A tyrosine sits on a helix of our target, a NUDIX domain-containing protein from Paenibacillus polymyxa, with hydrophobic and charged side chains around it. Facing this surface is a helical minibinder of 76 residues. Every structure and effect we discuss comes from computer prediction, with nothing measured.

Target: MSFFTEEEMYLEPNAALIFAYYDAQLIFTHHRRRGWELPGGKREFGESILQTAIRELYEETGGEAERIEPIAQYVGYENDKVNFVKTVFIAMVAKIGKPINNNETDYIKLVYDPPTANEILENDEFSILLKDRVYELALNLCKDHRYSQIKKSERRGPYSAFKNK

Starting binder: MTYEEFRNLVFNIPDRLGLDNRYLFISFFLKFFRSKRDPDSPVTEEDVREFLRKAAERFGDEDLPAEIFEAYLRSQ

Folding the sequences together gives this model.
Amino acid sequence: MSFFTEEEMYLEPNAALIFAYYDAQLIFTHHRRRGWELPGGKREFGESILQTAIRELYEETGGEAERIEPIAQYVGYENDKVNFVKTVFIAMVAKIGKPINNNETDYIKLVYDPPTANEILENDEFSILLKDRVYELALNLCKDHRYSQIKKSERRGPYSAFKNK
Amino acid sequence: MTYEEFRNLVFNIPDRLGLDNRYLFISFFLKFFRSKRDPDSPVTEEDVREFLRKAAERFGDEDLPAEIFEAYLRSQ
């Protein structure tokens, strides 16, 4: 697996992964079989990878991206050949509506203090897909990015979101 | 026209609403068509007109919906 932050290194992507923030909280989605993970999915015919990211985020979380941009790309290899290319996005979500029903995901949660990579490794409730170096590397990029830091104070009463560890 | 064809038409029209509204417009499309997402599902002219009417109302803009409708008509 290779991880790139510089756009000149990017390959043609076939999937997206989204670090989406609402009121400075990272949005997780619950996969029925895999557990807690981040929204993402494969590019569909006729889409740009940015359009894929916006679509997958909305479908899985109801999140409506106001701002979104790529921050990294990672590449999986099989037999020394490119197997998949996934662009990692950071998104600022304006509103969380109702996810589109599907057979794969069921719940979301908002987290002020995202778990560390070690906390994810030690917790069986997190998807195997988060148990690699991509989560840690990308989360570090997000921490310094303004989209992870924008709060929506005027629309929020006391927030009772549950951090699941 | 199929759902996939209309989706691609809408997603690829240049966004005249501005950057933030462009992304929100995509989410609005997905919300409107949430119950008709099979790629091969038919999208009727009635569906298109209702979507564009609601989009014009939601975003306070008639130029982009009109541009989308013209593109739809040319694809028929």

The binder's second helix lies against the target's Leu50, Ile54 and Tyr58, while its first reaches target Glu44 and Gln51. Each variant mutates the reference, meaning the best binder so far, and is compared with it.

## Variant 1: first helix and loop

With R7P, F11Y and R34Y, computed binding goes down sharply, and no reliable pose emerges. Binder Arg7 had paired with target Glu44, Phe11 had touched target Gln51, and Arg34 had hydrogen-bonded to target Tyr58. Proline may also distort the first helix. We keep the starting design.

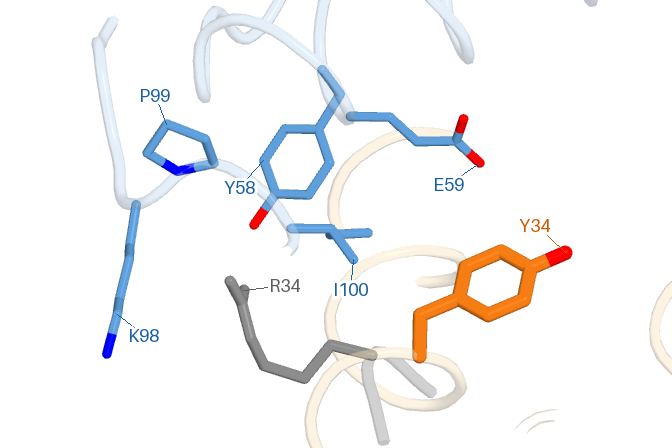
R34Y, overlaid on the earlier pose near target Tyr58 and Ile100, with the old side chain gray, the new one orange and target residues blue. The close-ups each come from a single predicted structure, whose polar contacts are dashed; the text follows the consensus of the predictions, so the two can differ.

## Variant 2: around the second helix

Predicted binding is improved by D20E, Y23F and I26F. Binder Phe23 keeps the tyrosine's contacts with target Leu50, Ile54 and Ile68, and Phe26 adds target Gln51 to its Ile54 contact. In the loop, Glu20 gives up the aspartate's salt bridge to target Arg67, but also its proximity to the like-charged Glu66. Better hydrophobic packing is plausible, though the pose shifts and no mutation is isolated. This becomes the reference.

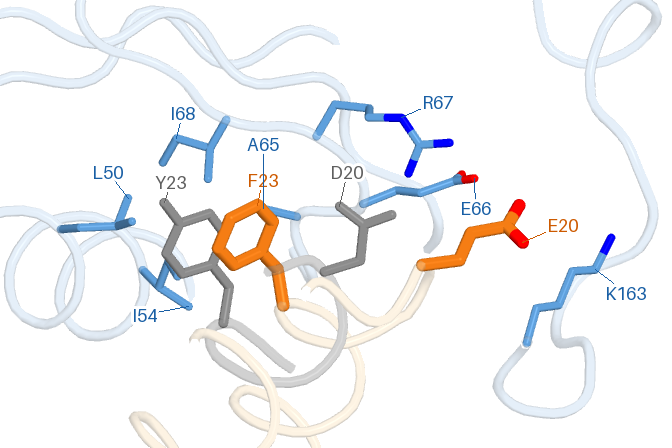
Y23F and D20E with target Leu50, Ile54, Glu66, Arg67 and Ile68.

## Variant 3: positions 24 and 31

L24F and K31R make the modelled interaction much weaker. In the second helix, binder Leu24 had rested on the target strand from Glu64 to Glu66, and Lys31 on target Tyr58. A ring might crowd that strand, but there is no dependable pose to check. The reference stays.

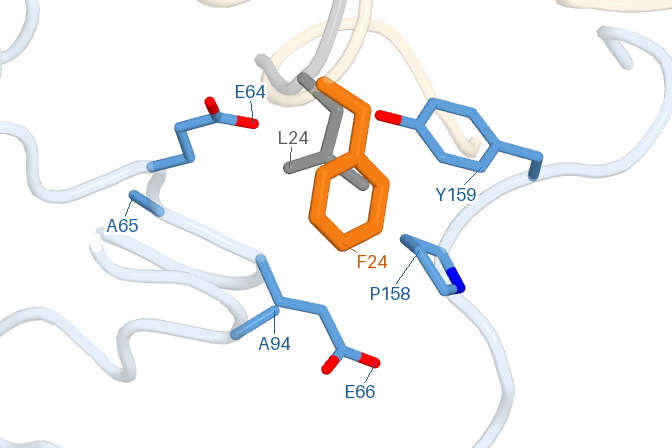
L24F beside target Glu64, Ala65 and Glu66.

## Variant 4: toward the third helix

R37K, V43L and D47E are predicted to be very damaging. The binder's loop residue Arg37 formed a salt bridge with target Glu59, which the shorter lysine does not keep. Positions 43 and 47 make no lasting target contact before or after, so any effect there is probably indirect. We discard all three.

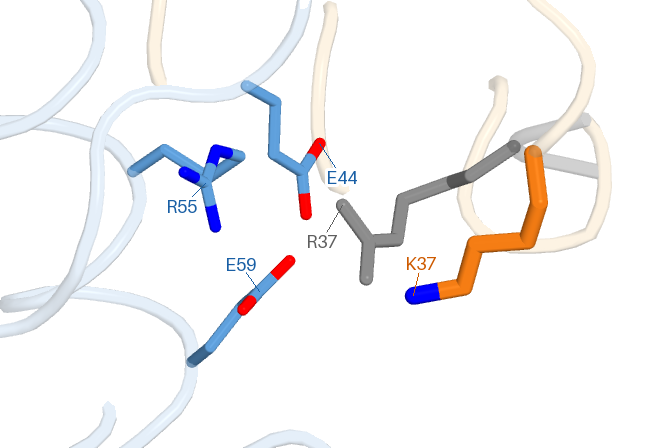
R37K with target Glu44, Arg55 and Glu59.

## Variant 5: loops and third helix

Computed binding falls steeply with E20L, R34P and F59W. Binder Leu20 loses the glutamate's faint contacts, and Pro34 only grazes target Ile100, where arginine had packed. In the third helix, Trp59 loses the phenylalanine's contact with target Phe162, as does the unchanged binder Phe25. That aromatic cluster seems to loosen, and we keep the reference.

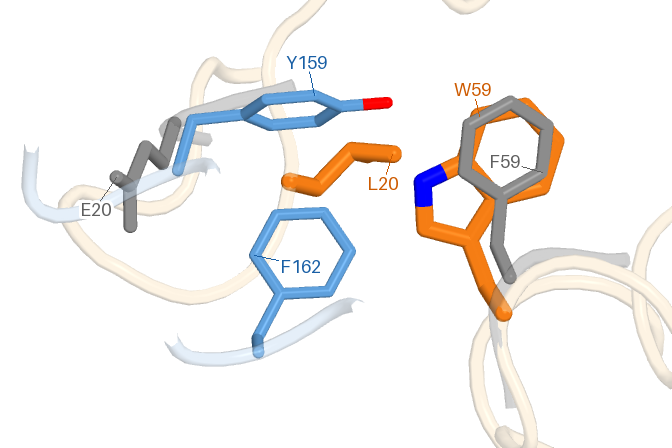
E20L and F59W near target Tyr159 and Phe162, with the old binder overlaid on the new pose.

## Variant 6: positions 24 and 37

L24Y with R37K leaves predicted binding greatly reduced and the pose uncertain. Another ring replaces the leucine against the target's Glu64 to Glu66 strand, while the salt bridge to target Glu59 is again at risk. Either could matter, and neither mutation stays.

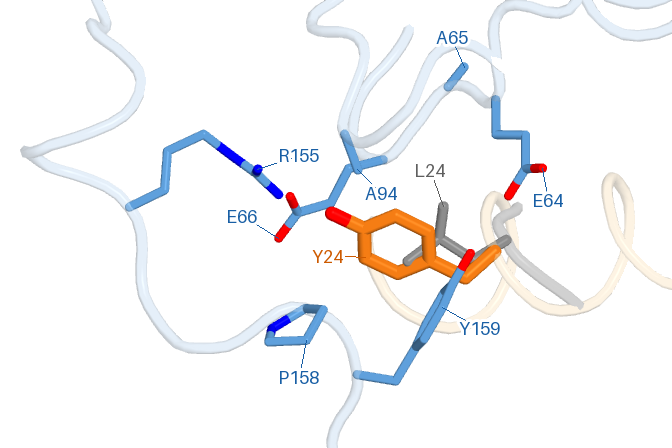
L24Y overlaid on the earlier pose, near target Glu64, Ala65 and Glu66.

## Variant 7: three leucines

The modelled interaction gets far weaker with F23L, K31L and F59L, and no clear pose remains. Binder Phe23 had covered target Leu50, Ile54 and Ile68, Lys31 had met target Tyr58, and Phe59 target Phe162. Leucine may be too small to replace the rings. The reference holds.

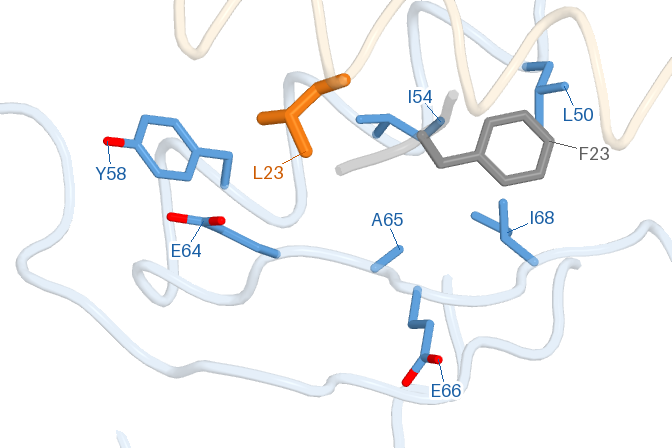
F23L among target Leu50, Ile54 and Ile68.

## Variant 8: across three helices

F11V, S27Q and R58K send computed binding far down. Binder Val11 loses the ring's contact with target Leu50, and Lys58 loses the arginine's with target Tyr159. Gln27 goes beyond serine's contact with target Glu64, reaching Ile54 and hydrogen-bonding to the Ala65 backbone. The pose shifts, and despite those new contacts we drop the set.

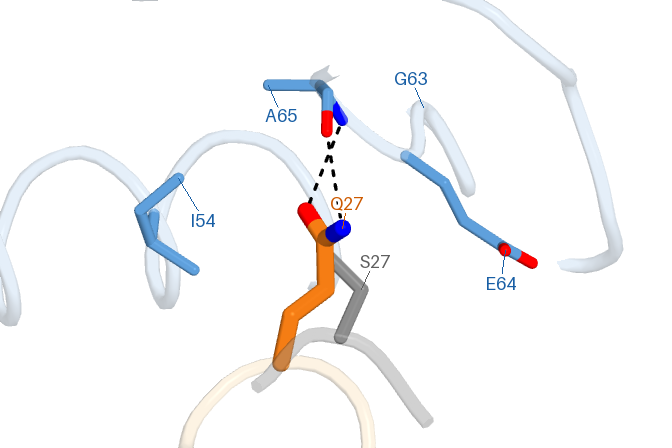
S27Q with target Ile54, Glu64 and Ala65.

## Variant 9: positions 26, 59 and 64

F26Y, F59R and L64I are predicted to be tolerated, with essentially no change. Binder Tyr26 keeps the packing on target Gln51 and Ile54 and adds a hydrogen bond to Gln51. Arg59 and Ile64, in the third and fourth helices, both lose contact with target Phe162. Gains and losses may cancel in the shifted pose. We retain the reference.

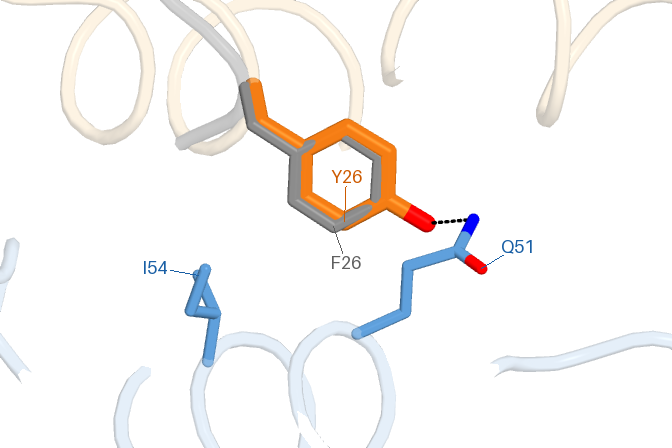
F26Y beside target Gln51 and Ile54.

## Variant 10: along the first helix

Predicted binding is heavily reduced by N8I and L17K, with no trustworthy pose. Isoleucine cannot make binder Asn8's side-chain hydrogen bond to target Gln51. Leu17 had only brushed target Lys165, and a lysine there might repel it. Both mutations are dropped.

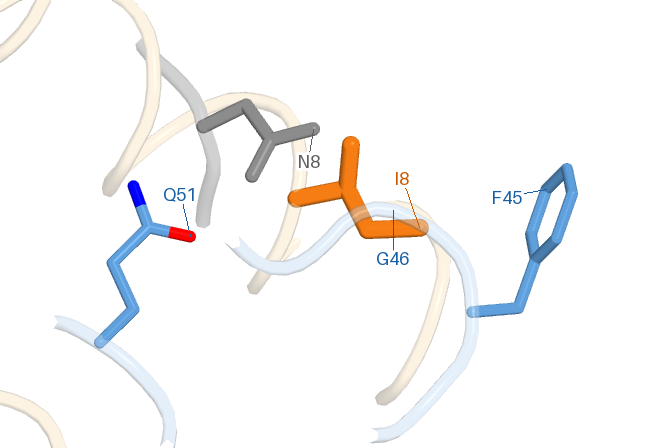
N8I near target Phe45, Gly46 and Gln51.

## Variant 11: positions 20 and 27

For E20Y with S27N, the modelled interaction gets much weaker, and placement is uncertain. Binder Glu20 had lightly touched target Arg67, Ser160 and Lys163, while Ser27 sat against target Glu64. Both replacements are larger, so crowding is possible. The reference remains.

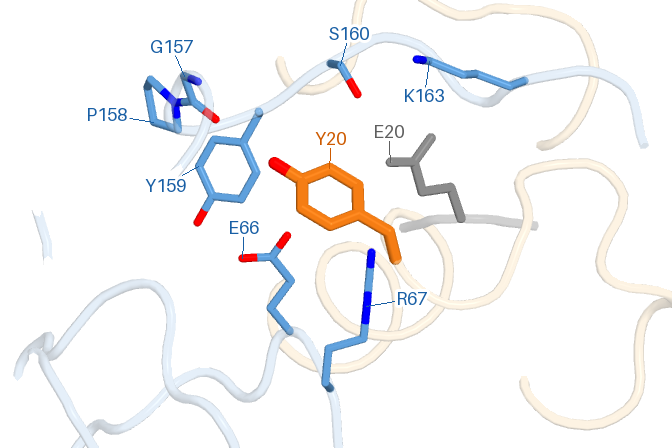
E20Y overlaid on the earlier pose, near target Arg67, Ser160 and Lys163.

## Variant 12: positions 18, 23 and 37

G18K, F23Y and R37K are predicted to be strongly damaging, and yield no settled pose. Binder Gly18 had no stable target contact, but may help its loop turn. Tyr23 returns a hydroxyl to the hydrophobic patch around target Ile54, and Lys37 replaces the arginine paired with target Glu59. We cannot separate these effects, and keep none.

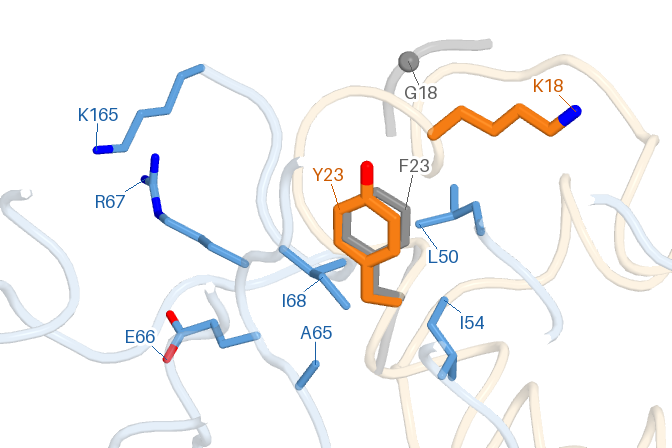
F23Y and G18K with target Leu50, Ile54, Ile68 and Lys165.

## Variant 13: charges around the loop

Computed binding goes down a long way with L17R, G18K and N21E, and the pose is unresolved. Binder Asn21 had touched target Phe162 and hydrogen-bonded to the Ser160 backbone, and glutamate lacks its donor group. The new positive charges may also sit poorly near target Lys165. The reference stands.

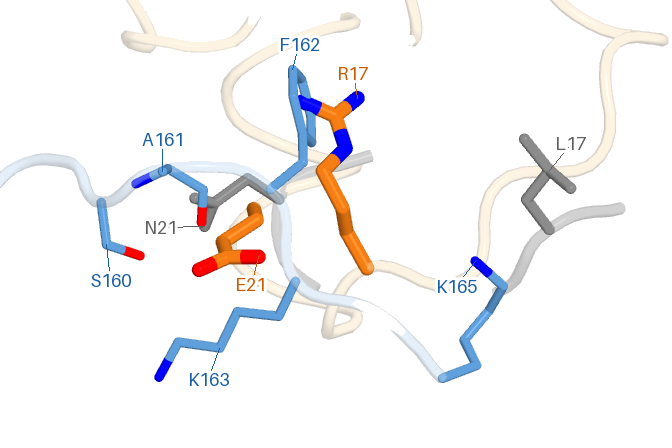
N21E and L17R overlaid on the earlier pose, along target Ser160 to Lys165.

## Variant 14: rings in the loop

L17T, L19F and N21Y greatly reduce predicted binding, leaving no credible pose. Binder Leu19 and Asn21 had both met target Phe162, while Leu17 was peripheral. Two rings may overfill this space and cost the hydrogen bond to target Ser160. We carry nothing forward.

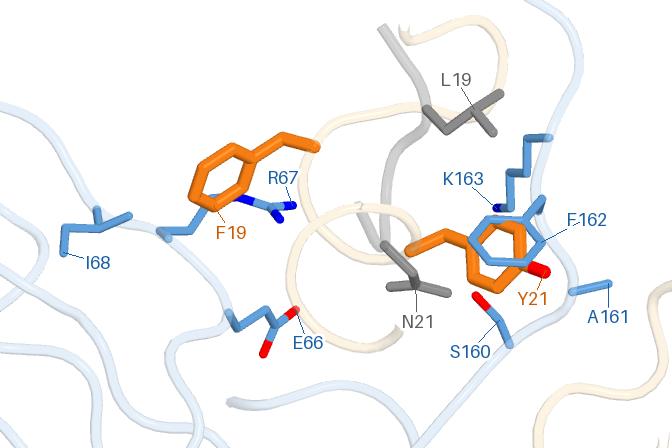
L19F and N21Y overlaid on the earlier pose, near target Ser160 and Phe162.

## Variant 15: positions 17 and 26

With L17R and F26I, the modelled interaction is far weaker and has no reliable geometry. Restoring isoleucine removes the binder's ring from target Gln51 and Ile54, while Arg17 may again bring positive charge near target Lys165. The reference is unchanged.

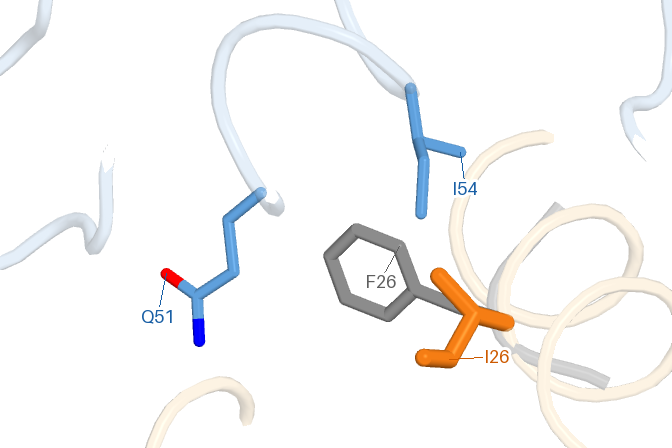
F26I overlaid on the earlier pose, beside target Gln51 and Ile54.

## Variant 16: two phenylalanines

F11L and F59I bring a large drop in computed binding, with no convincing pose. Binder Phe11 had covered target Leu50 and Gln51, and Phe59 had met target Phe162. Since variant 9 tolerated losing Phe59, suspicion leans toward position 11, without proof. Both rings stay.

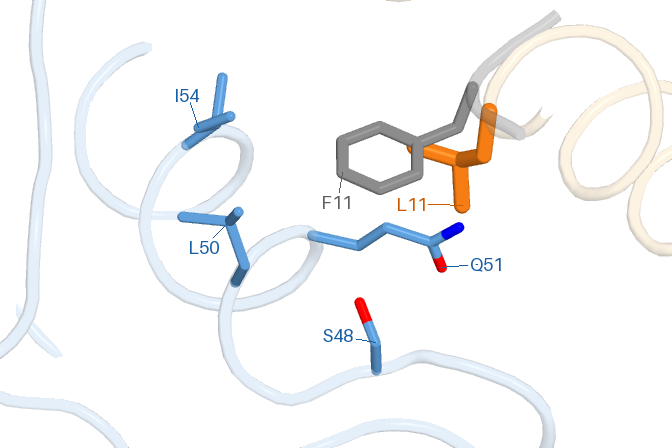
F11L overlaid on the earlier pose, near target Leu50 and Gln51.

## Variant 17: two arginines

E4R and K31R are predicted to be advantageous. In the first helix, binder Arg4 trades contact with target Phe45 for a salt bridge to Glu44. Arg31 trades packing on target Tyr58 for a salt bridge to Glu64, though it remains near target Lys95. Binder Arg7 also gains bridges to target Glu44 and Glu47, so charge matching is the likely explanation. K31R was also in variant 3, which suggests L24F was the trouble there. This becomes the reference.

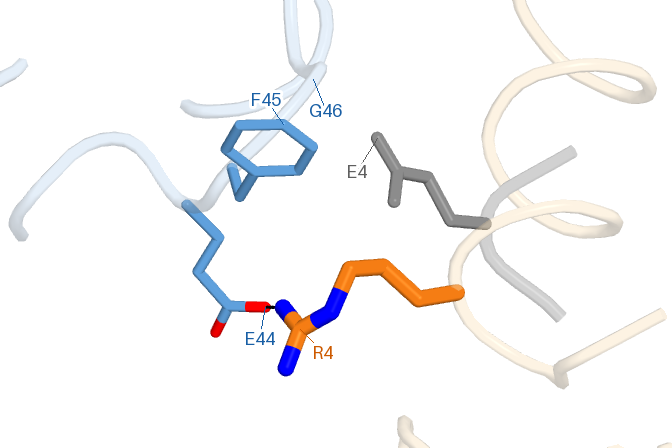
E4R with target Glu44, Phe45 and Gly46.

## Variant 18: positions 24 and 30

L24V and L30R make the modelled interaction much weaker, and the pose becomes uncertain. Binder Leu24 had lain on target Glu64 and Glu66, which valine may not reach. Leu30 had packed against target Arg55 and Tyr58, so arginine there risks repulsion from Arg55. We keep the reference.

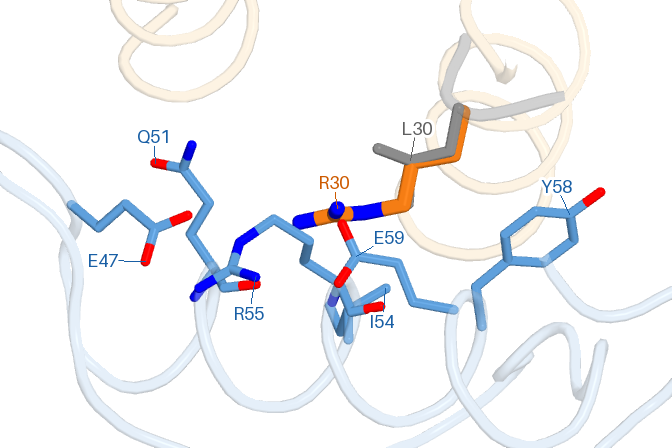
L30R overlaid on the earlier pose, near target Arg55 and Tyr58.

## What this target wants

The best design is variant 17, carrying E4R, D20E, Y23F, I26F and K31R. Its predicted binding is greatly improved over the start, and its interface is modelled with confidence.

Final binder: MTYREFRNLVFNIPDRLGLENRFLFFSFFLRFFRSKRDPDSPVTEEDVREFLRKAAERFGDEDLPAEIFEAYLRSQ

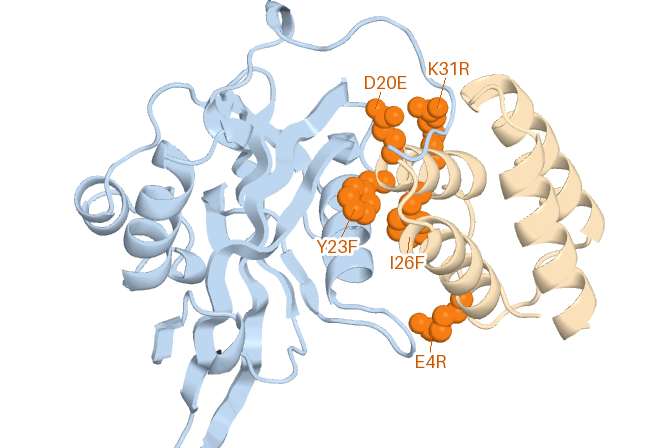
The final complex, with the target pale blue, the binder pale orange and side chains changed from the start as orange spheres.

The predictions favor rings at binder positions 11, 23 and 26, over target Leu50, Gln51 and Ile54, with leucines at 24 and 30 and a small serine at 27. They favor arginines at 4, 7 and 31, facing target Glu44, Glu47 and Glu64, and at 34, hydrogen-bonding to target Tyr58 and the nearby loop. Binder Asn8 and Asn21 supply further hydrogen bonds, while Leu19, Phe25 and Phe59 gather around target Phe162, where some loss appears tolerable.

They disfavor shrinking the central rings, adding bulk at binder positions 24 and 27 or in the loop from 18 to 21, replacing Arg37 with lysine, and placing positive charge at 17 or 30. Because every variant combines mutations, these preferences for individual positions remain inferences.